# A helical minibinder for a Paenibacillus LpdD-like protein

The target, an LpdD-like chaperone-like domain-containing protein from Paenibacillus: MNPEEIELTAMPVGCDLLLVISGGVRHIGAASTAYLNGERVEVQTSAVPHHKEHTISEDICIRVAEALNRTVTVVMGIHYDDLTKEGIKEVVEIVNNKVIQYLAQQM

The starting design, an 81-residue minibinder: HLTPKEKYLKRLKKEYVKKAAAYSLKLAEEFKGNRDAGQEFYDAFDAAVVAIRKAKNEKEVKKALKDLKKEGEEIAKKHSQ

Predicted starting complex, target first:
């Protein structure tokens, strides 16, 4: 797996934010939208069946929305054929690092 | 429309989020491959960013980074000998 293929692209939508996180075959597996309702983060997800991307998209979406106090949509378009459980963990680590870097740029 | 104090606080918050990110990424790299440690560092970073966003003064911004570093040391100790 080549971590350089994983990209985070951000598009402002007025006061709100769309993030597209893509890599590998680049097949959309999930999209999540989150916003703050007082202190609680509300999230809704649309996911392709039998994909685990919805867990990652939800997690990222909640964290970015809370960090920036904005409505955020995250689209996960990462797909690697025959990915082992350890390969999935590596993808998650790379994605999390890119989100940290993005947040450091935005505040 | 921002006062000089508010402009300073905003700039300080940007600086401290960058410091928090650098610290957290360094520790995540040091414990690369240890998923539990990595997740704990990421969670600690998220909490620090939220605390910085909510900070009302310089003291609270500095405290958020201090708390992150304290938590980071605890996580690192937990996952090493």
């Amino acid at each position: 797996m080549n971590p350089e293929e994983i990209e985070l692209t951000a598009m402002p939508v007025g006061c709100d934010l769309l993030l597209v996180i893509s890599g590998g075959v680049r097949h959309i597996g999930a999209a999540s939208t989150a916003y703050l309702n007082g202190e609680r983060v509300e999230v809704q997800t649309s996911a392709v069946p039998h994909h685990k991307e919805h867990t990652i998209s939800e997690d990222i979406c909640i964290r970015v929305a809370e960090a920036l106090n904005r409505t955020v949509t995250v689209v996960m378009g990462i797909h690697y054929d025959d990915l082992t459980k350890e390969g999935i963990k590596e993808v998650v680590e790379i994605v999390n690092n890119k989100v940290i870097q993005y947040l450091a740029q935005q505040m | 429309h921002l006062t000089p104090k508010e402009k300073y606080l905003k700039r300080l918050k940007k600086e401290y989020v960058k410091k928090a990110a650098a610290y957290s990424l360094k520790l995540a790299e040091e414990f690369k491959g240890n998923r539990d440690a990595g997740q704990e560092f990421y969670d600690a970073f998220d909490a620090a960013v939220v605390a910085i966003r909510k900070a009302k003064n310089e003291k609270e911004v500095k405290k958020a980074l201090k708390d992150l570093k304290k938590e980071g040391e605890e996580i690192a100790k937990k996952h090493s000998q």

The site is mostly helical. Target residues Ile100, Leu103, Ala104 and Ala67 offer a nonpolar surface that extends to Met107 in the terminal loop, while Arg63, Glu66, Lys89 and Glu93 supply charges. The binder meets this surface with its first and second helices, which a loop connects. All structures and outcomes here are computed predictions, with no laboratory measurement of affinity behind them.

Each design makes one change to the running best, initially the starting design, and is compared with it.

## The second helix and the connecting loop

What happens with Phe45→Ala, in the middle of the binder's second helix? The change is predicted to be strongly deleterious. Phe45 rests against target Ile100 and Leu103, whereas the alanine design has no reliable modelled placement. A methyl group probably leaves bare much of the nonpolar surface that the ring covers.

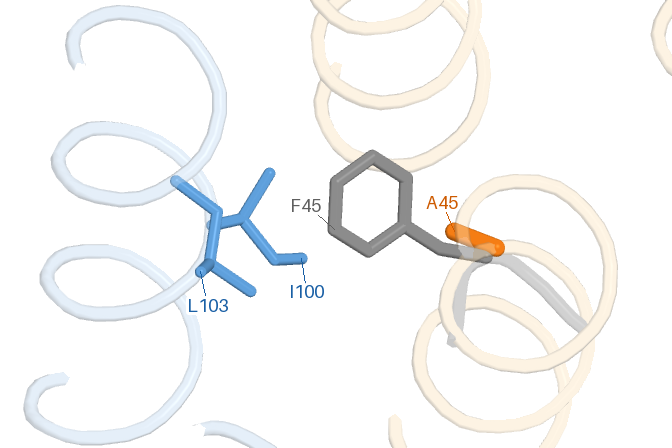
Phe45→Ala overlaid on the earlier design's pose, with the old side chain gray, the new one orange, and target Ile100 and Leu103 blue. Dashes in these pictures mark polar contacts in a single prediction; some don't hold up in repeat predictions, and the text doesn't count them.

How does Phe45→Met fare at the same position? It too is predicted to be strongly deleterious, and no dependable complex emerges. Methionine is large and hydrophobic but flexible, which suggests that target Ile100 and Leu103 favor the shape of a flat, rigid ring.

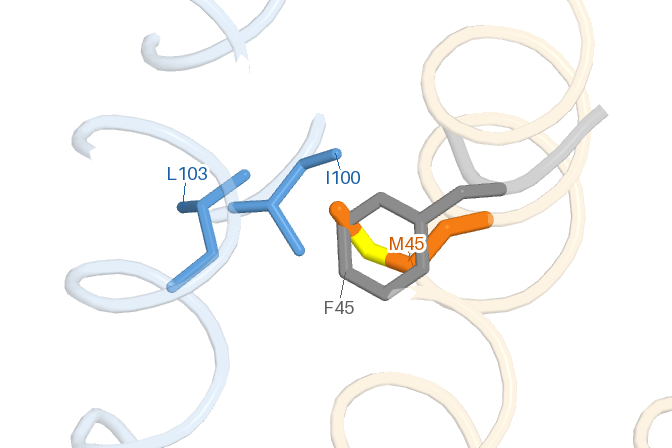
Phe45→Met beside target Ile100 and Leu103.

What does Lys32→Asn do in the binder's loop? The predicted effect is strongly deleterious. Either side chain only grazes target Glu93. Elsewhere, binder Arg35 gains a salt bridge with target Glu90, and binder Lys18 loses its contact with target Ala104. Removing a positive charge near an acidic patch may matter, but such faint local contact leaves the cause uncertain.

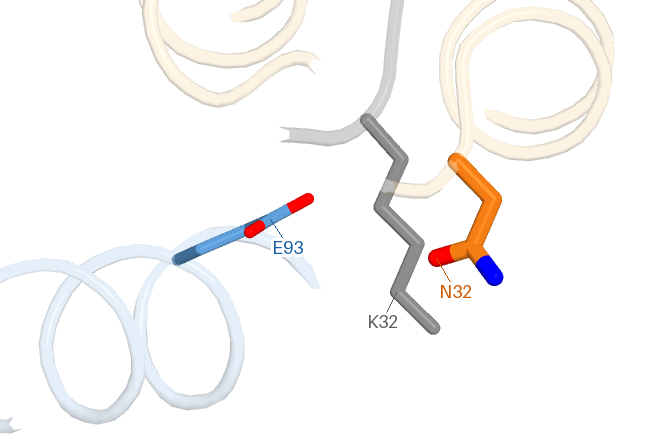
Lys32→Asn near target Glu93.

What follows from Arg53→His, late in the binder's second helix? This design is predicted to be strongly deleterious. Arginine hydrogen-bonds to the backbone of target Glu66 and Ala67 and lies against Leu68 and Asn69. With histidine, the binder cannot be placed with confidence. The shorter, mostly uncharged ring may give up those bonds without supplying a useful contact in return.

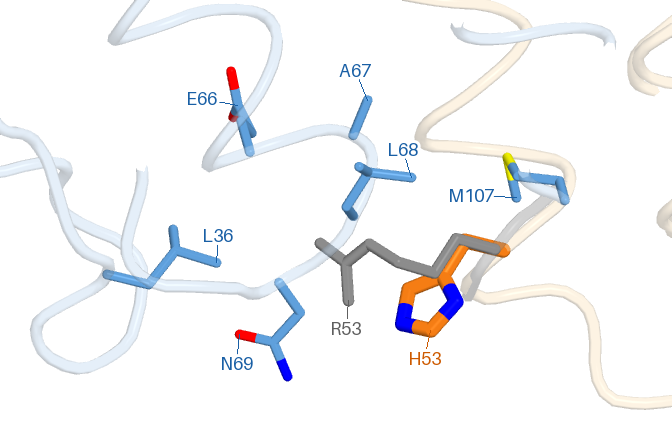
Arg53→His overlaid on the earlier design's pose, near target Glu66, Ala67, Leu68 and Asn69.

And what of Arg53→Lys? The prediction is deleterious, though less so than for histidine. Lysine keeps the positive charge and the hydrogen bond to the backbone of target Glu66, but loses the bond to Ala67 and the contacts with Leu68 and Asn69. Its amine seems to reproduce only part of what arginine's broad guanidinium group does.

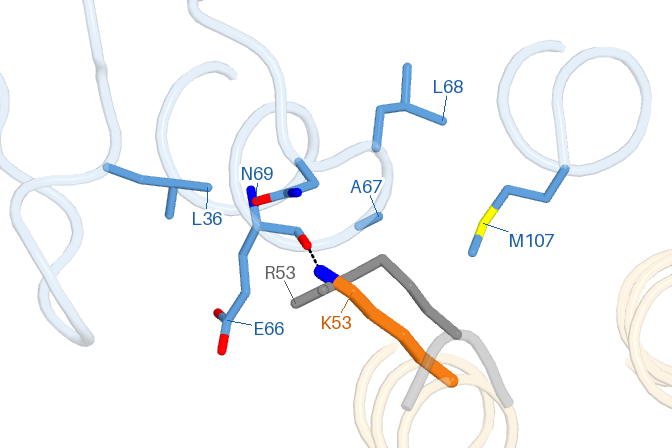
Arg53→Lys near target Glu66, Ala67, Leu68 and Asn69.

How does the binder's loop respond to Gly33→Asn? The change is predicted to be strongly deleterious. Glycine brushes target Glu93, while asparagine makes no lasting target contact. Once again, binder Arg35 pairs with target Glu90 and binder Lys18 leaves target Ala104. Glycine permits unusual backbone angles, so replacing it may reshape the loop and shift the helices.

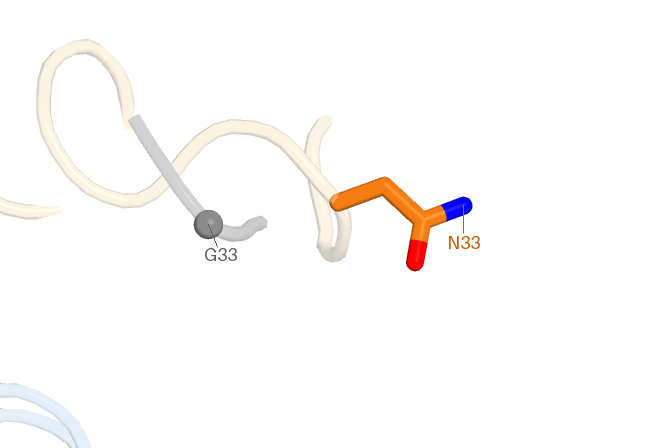
Gly33→Asn, with no target residue close enough to be drawn.

## The central face and its edges

What is the effect of Tyr42→Phe, in the binder's second helix? It is predicted to be beneficial, and this design becomes the running best. Tyrosine contacts target Arg63, Asn96 and Ile100. Phenylalanine keeps these partners and adds Ile60 and Val99, while binder Leu25 gains contact with target Gln101. A hydroxyl is costly to bury without a hydrogen-bond partner, so removing it plausibly lets the ring settle among the nonpolar side chains.

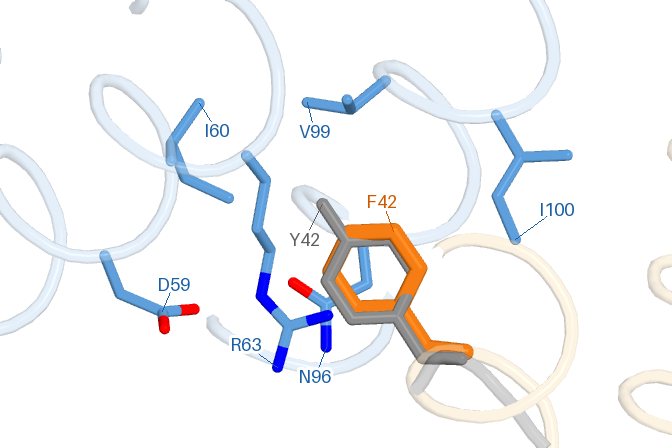
Tyr42→Phe among target Ile60, Arg63, Asn96, Val99 and Ile100.

With Phe42 carried forward, what does Ala21→Met do in the binder's first helix? A strongly deleterious effect is predicted. Alanine sits just within reach of target Ile100 and Ala104, and the methionine design yields no trustworthy arrangement of the complex. The gap may be too narrow for a long side chain, which would then prop the helices away from the target.

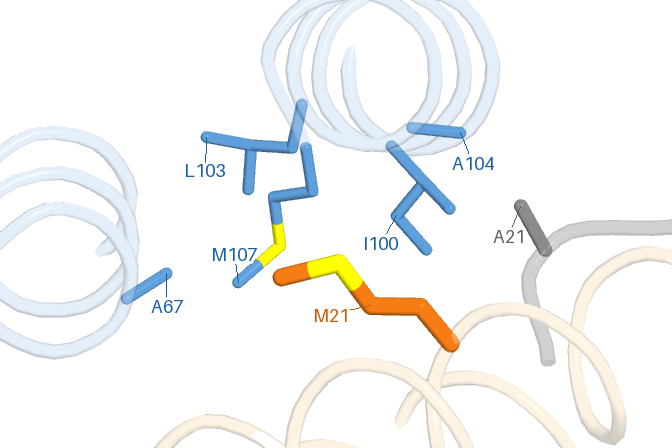
Ala21→Met facing target Ile100, Leu103, Ala104 and Met107.

How does Lys32→Ile fare in the binder's loop? It is predicted to be strongly deleterious. Contact with target Glu93 stays marginal. Binder Ala21 gains contact with target Ala104, but binder Val49 parts from target Met107, and hydrogen bonds vanish from binder Gln39 to target Asn96 and from binder Arg53 to the backbone of target Ala67. Since polar and nonpolar replacements both fare poorly, lysine may contribute through its charge or its effect on loop shape.

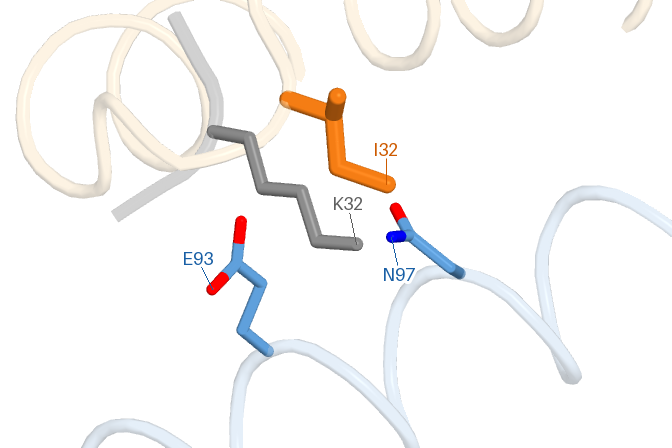
Lys32→Ile near target Glu93 and Asn97.

What comes of Arg53→Pro, late in the binder's second helix? The change is predicted to be beneficial and joins Phe42 in the running best. Arginine's hydrogen bonds to the backbone of target Glu66 and Ala67 disappear, as does its contact with Asn69, and proline lies against target Met107 instead. Proline often disrupts helices, but here its compact ring may suit the local backbone while offering a nonpolar contact that lysine does not make.

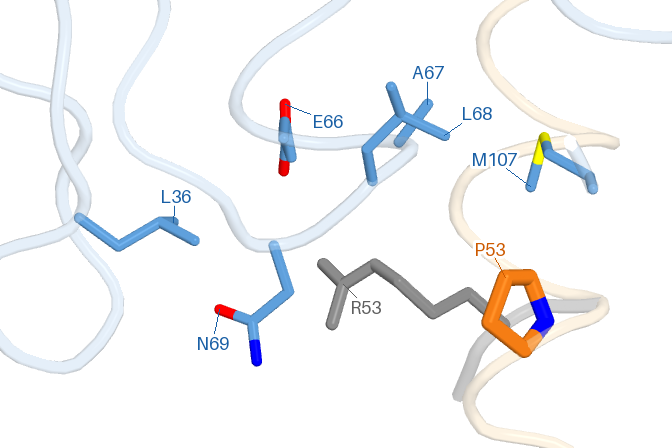
Arg53→Pro near target Glu66, Ala67, Asn69 and Met107.

One turn earlier in that helix, what does Val49→Leu bring? The prediction is strongly deleterious. Valine touches target Ala67 and Met107, and leucine keeps Met107 but trades Ala67 for Leu103. Binder Phe42 loses target Ile60, and binder Val50 loses target Glu66. The longer side chain may displace the helix, at a cost that outweighs a new contact between binder Val17 and target Ala104 and the separation of binder Asp46 from the like-charged target Glu66.

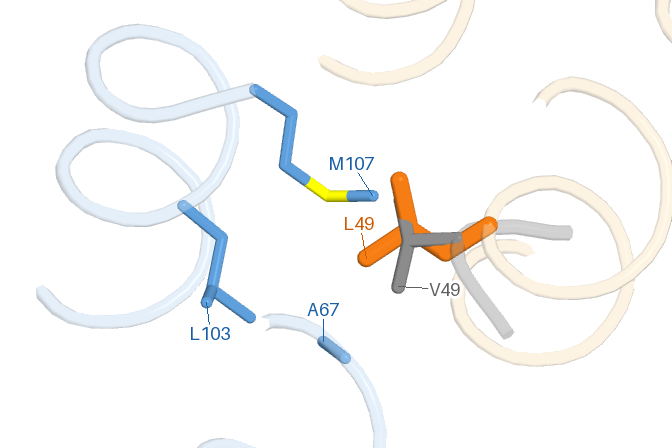
Val49→Leu beside target Ala67, Leu103 and Met107.

What happens with Phe45→Ile in the binder's second helix? This change is predicted to be strongly deleterious. The running best holds its ring against target Ile100 and Leu103, but the position of the isoleucine design is uncertain. Isoleucine branches close to the backbone and probably lacks the reach and flat face needed to cover that patch.

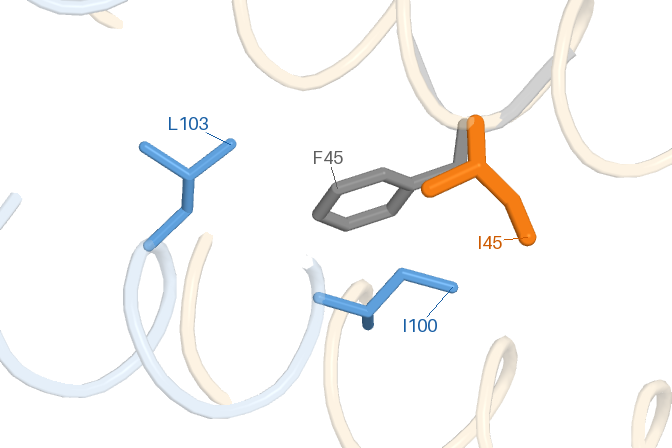
Phe45→Ile overlaid on the earlier design's pose, beside target Ile100 and Leu103.

## Along the two helices

How does the binder's first helix take Lys14→Phe? The predicted result is strongly deleterious. Lysine lies against target Met107, and the phenylalanine design gives no reliable complex from which to read new contacts. Lysine can offer its hydrocarbon stem to methionine while keeping its charged tip in water, an arrangement that a bulky ring may be unable to match.

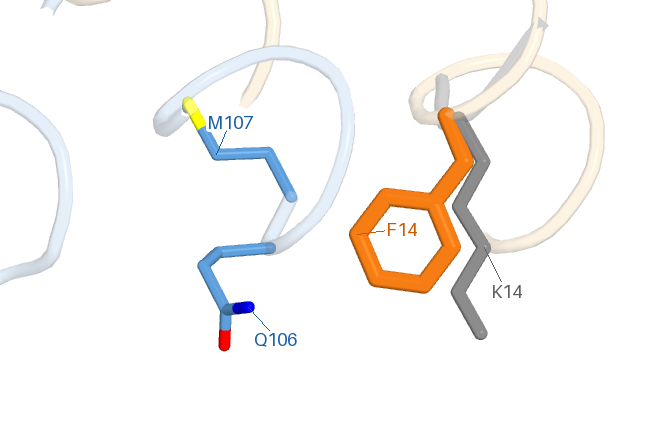
Lys14→Phe overlaid on the earlier design's pose, near target Gln106 and Met107.

What about Arg35→Phe, early in the binder's second helix? It is predicted to be beneficial, so the running best now carries Phe35, Phe42 and Pro53. Arginine touches target Lys89, bringing positive charges close together. Phenylalanine spreads across target Glu86, Lys89, Glu90 and Glu93. The gain likely comes from removing the repulsion and laying a ring on the hydrocarbon portions of these charged side chains.

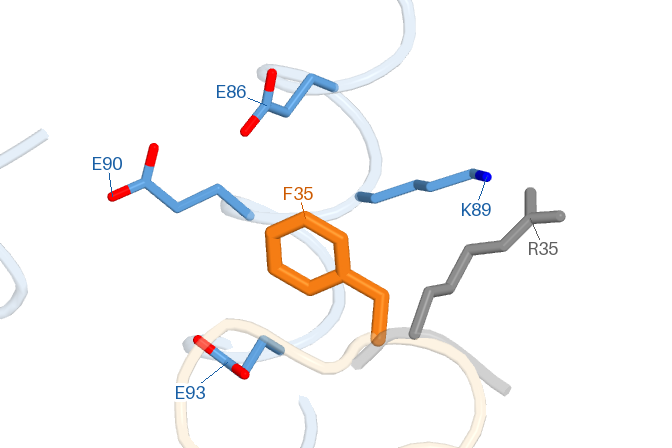
Arg35→Phe against target Glu86, Lys89, Glu90 and Glu93.

Toward the other end of that helix, what does Pro53→Phe do? The change is predicted to be strongly deleterious. Proline's contact with target Met107 gives way to one with the polar Asn69. Binder Lys18 also loses its hydrogen bond to the backbone of target Ala104 and simply rests against that residue. Hydrophobicity alone seems insufficient here, and proline's small size or backbone constraint may be what counts.

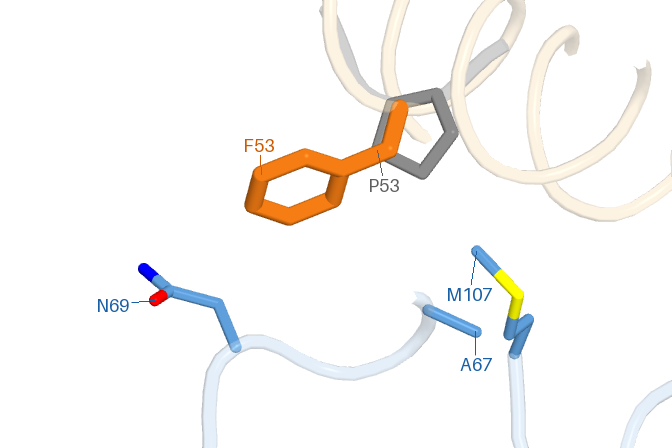
Pro53→Phe near target Ala67, Asn69 and Met107.

How does Phe45→Ile fare now that the binder carries Phe35? It is again predicted to be strongly deleterious. The ring that covers target Ile100 and Leu103 is gone, and no convincing placement is found. The added contacts at binder position 35 apparently cannot make up for this loss at the center.

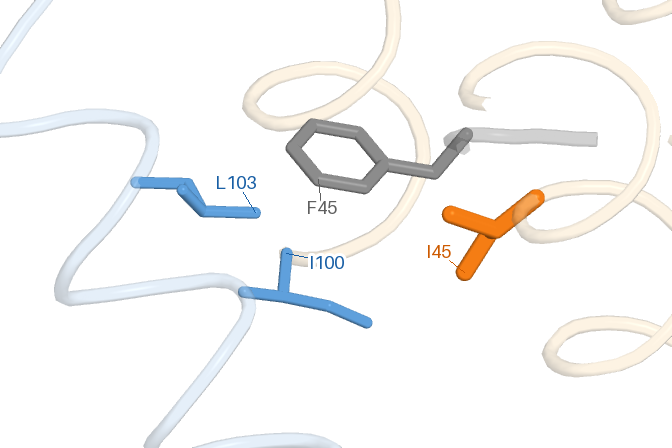
Phe45→Ile beside target Ile100 and Leu103.

What does Lys13→Arg do in the binder's first helix? It is predicted to be neutral, and the running best keeps lysine. Neither side chain holds a persistent contact with the target, and both are positively charged, which is consistent with the lack of a clear difference.

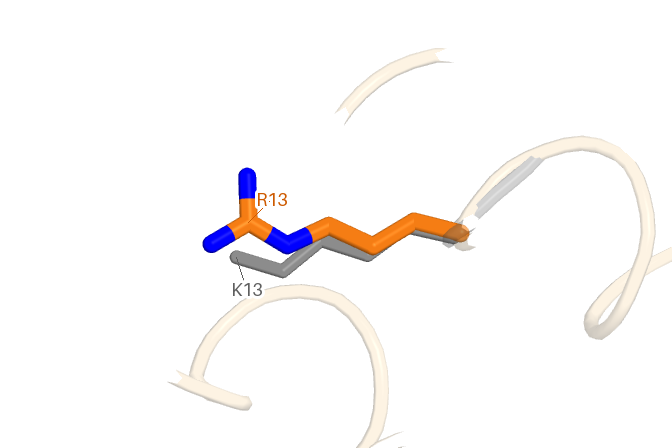
Lys13→Arg, with no target residue near enough to be shown.

What is the effect of Val50→Asn in the binder's second helix? The prediction is neutral, so valine stays. Asparagine leans on target Glu66 just as valine does, suggesting that this position accepts a modestly sized side chain whether polar or nonpolar.

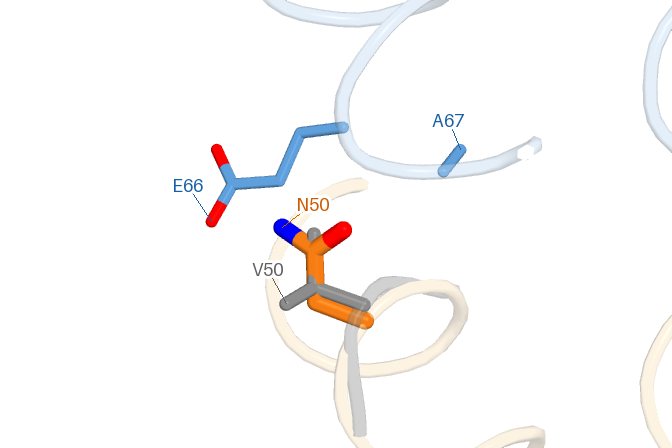
Val50→Asn beside target Glu66 and Ala67.

## The whole interface

The best design overall combines Tyr42→Phe, Arg53→Pro and Arg35→Phe, which together are predicted to be strongly beneficial relative to the start.

Its sequence: HLTPKEKYLKRLKKEYVKKAAAYSLKLAEEFKGNFDAGQEFFDAFDAAVVAIPKAKNEKEVKKALKDLKKEGEEIAKKHSQ

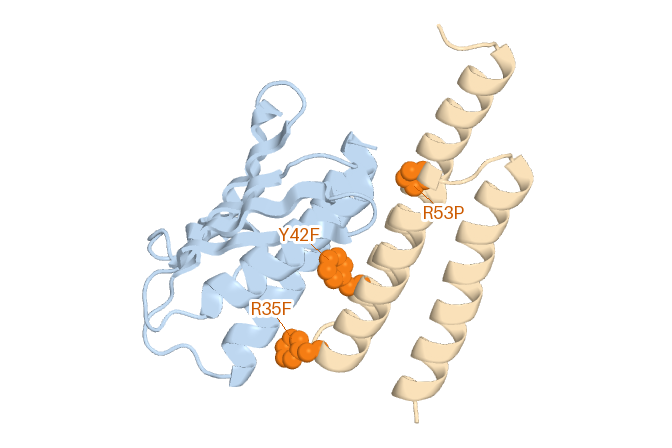
The final complex, with the target pale blue, the binder pale orange, and side chains that differ from the start as orange spheres.

This interface is modelled with confidence. Around its nonpolar center, binder Asp43 and Asp46 form salt bridges with target Arg63. Hydrogen bonds link binder Gln39 to target Asn96, binder Lys18 to the backbone of target Ala104, and the backbone of binder Gly33 to target Glu93. Binder Val17 touches target Met107, and binder Leu25 lies across target Asn97, Ile100 and Gln101. Of these binder residues only Gly33 is varied, so the importance of the others is untested.

Against this target, the predictions favor a row of phenylalanines on the binder's second helix: Phe45 over target Ile100 and Leu103, Phe42 reaching target Ile60 and Val99, and Phe35 across the charged side chains around target Lys89. Near target Met107, they favor compact Val49 and Pro53 together with flexible Lys14. They also favor keeping the binder's small Ala21 and its loop residues Lys32 and Gly33, while positions 13 and 50 tolerate the replacements tried.

The predictions argue against giving up the ring at binder position 45, placing a positive charge beside target Lys89, or adding hydrophobic bulk at binder positions 14, 21, 49 and 53. Nonpolar side chains appear to help only where their size and shape match the surface opposite them.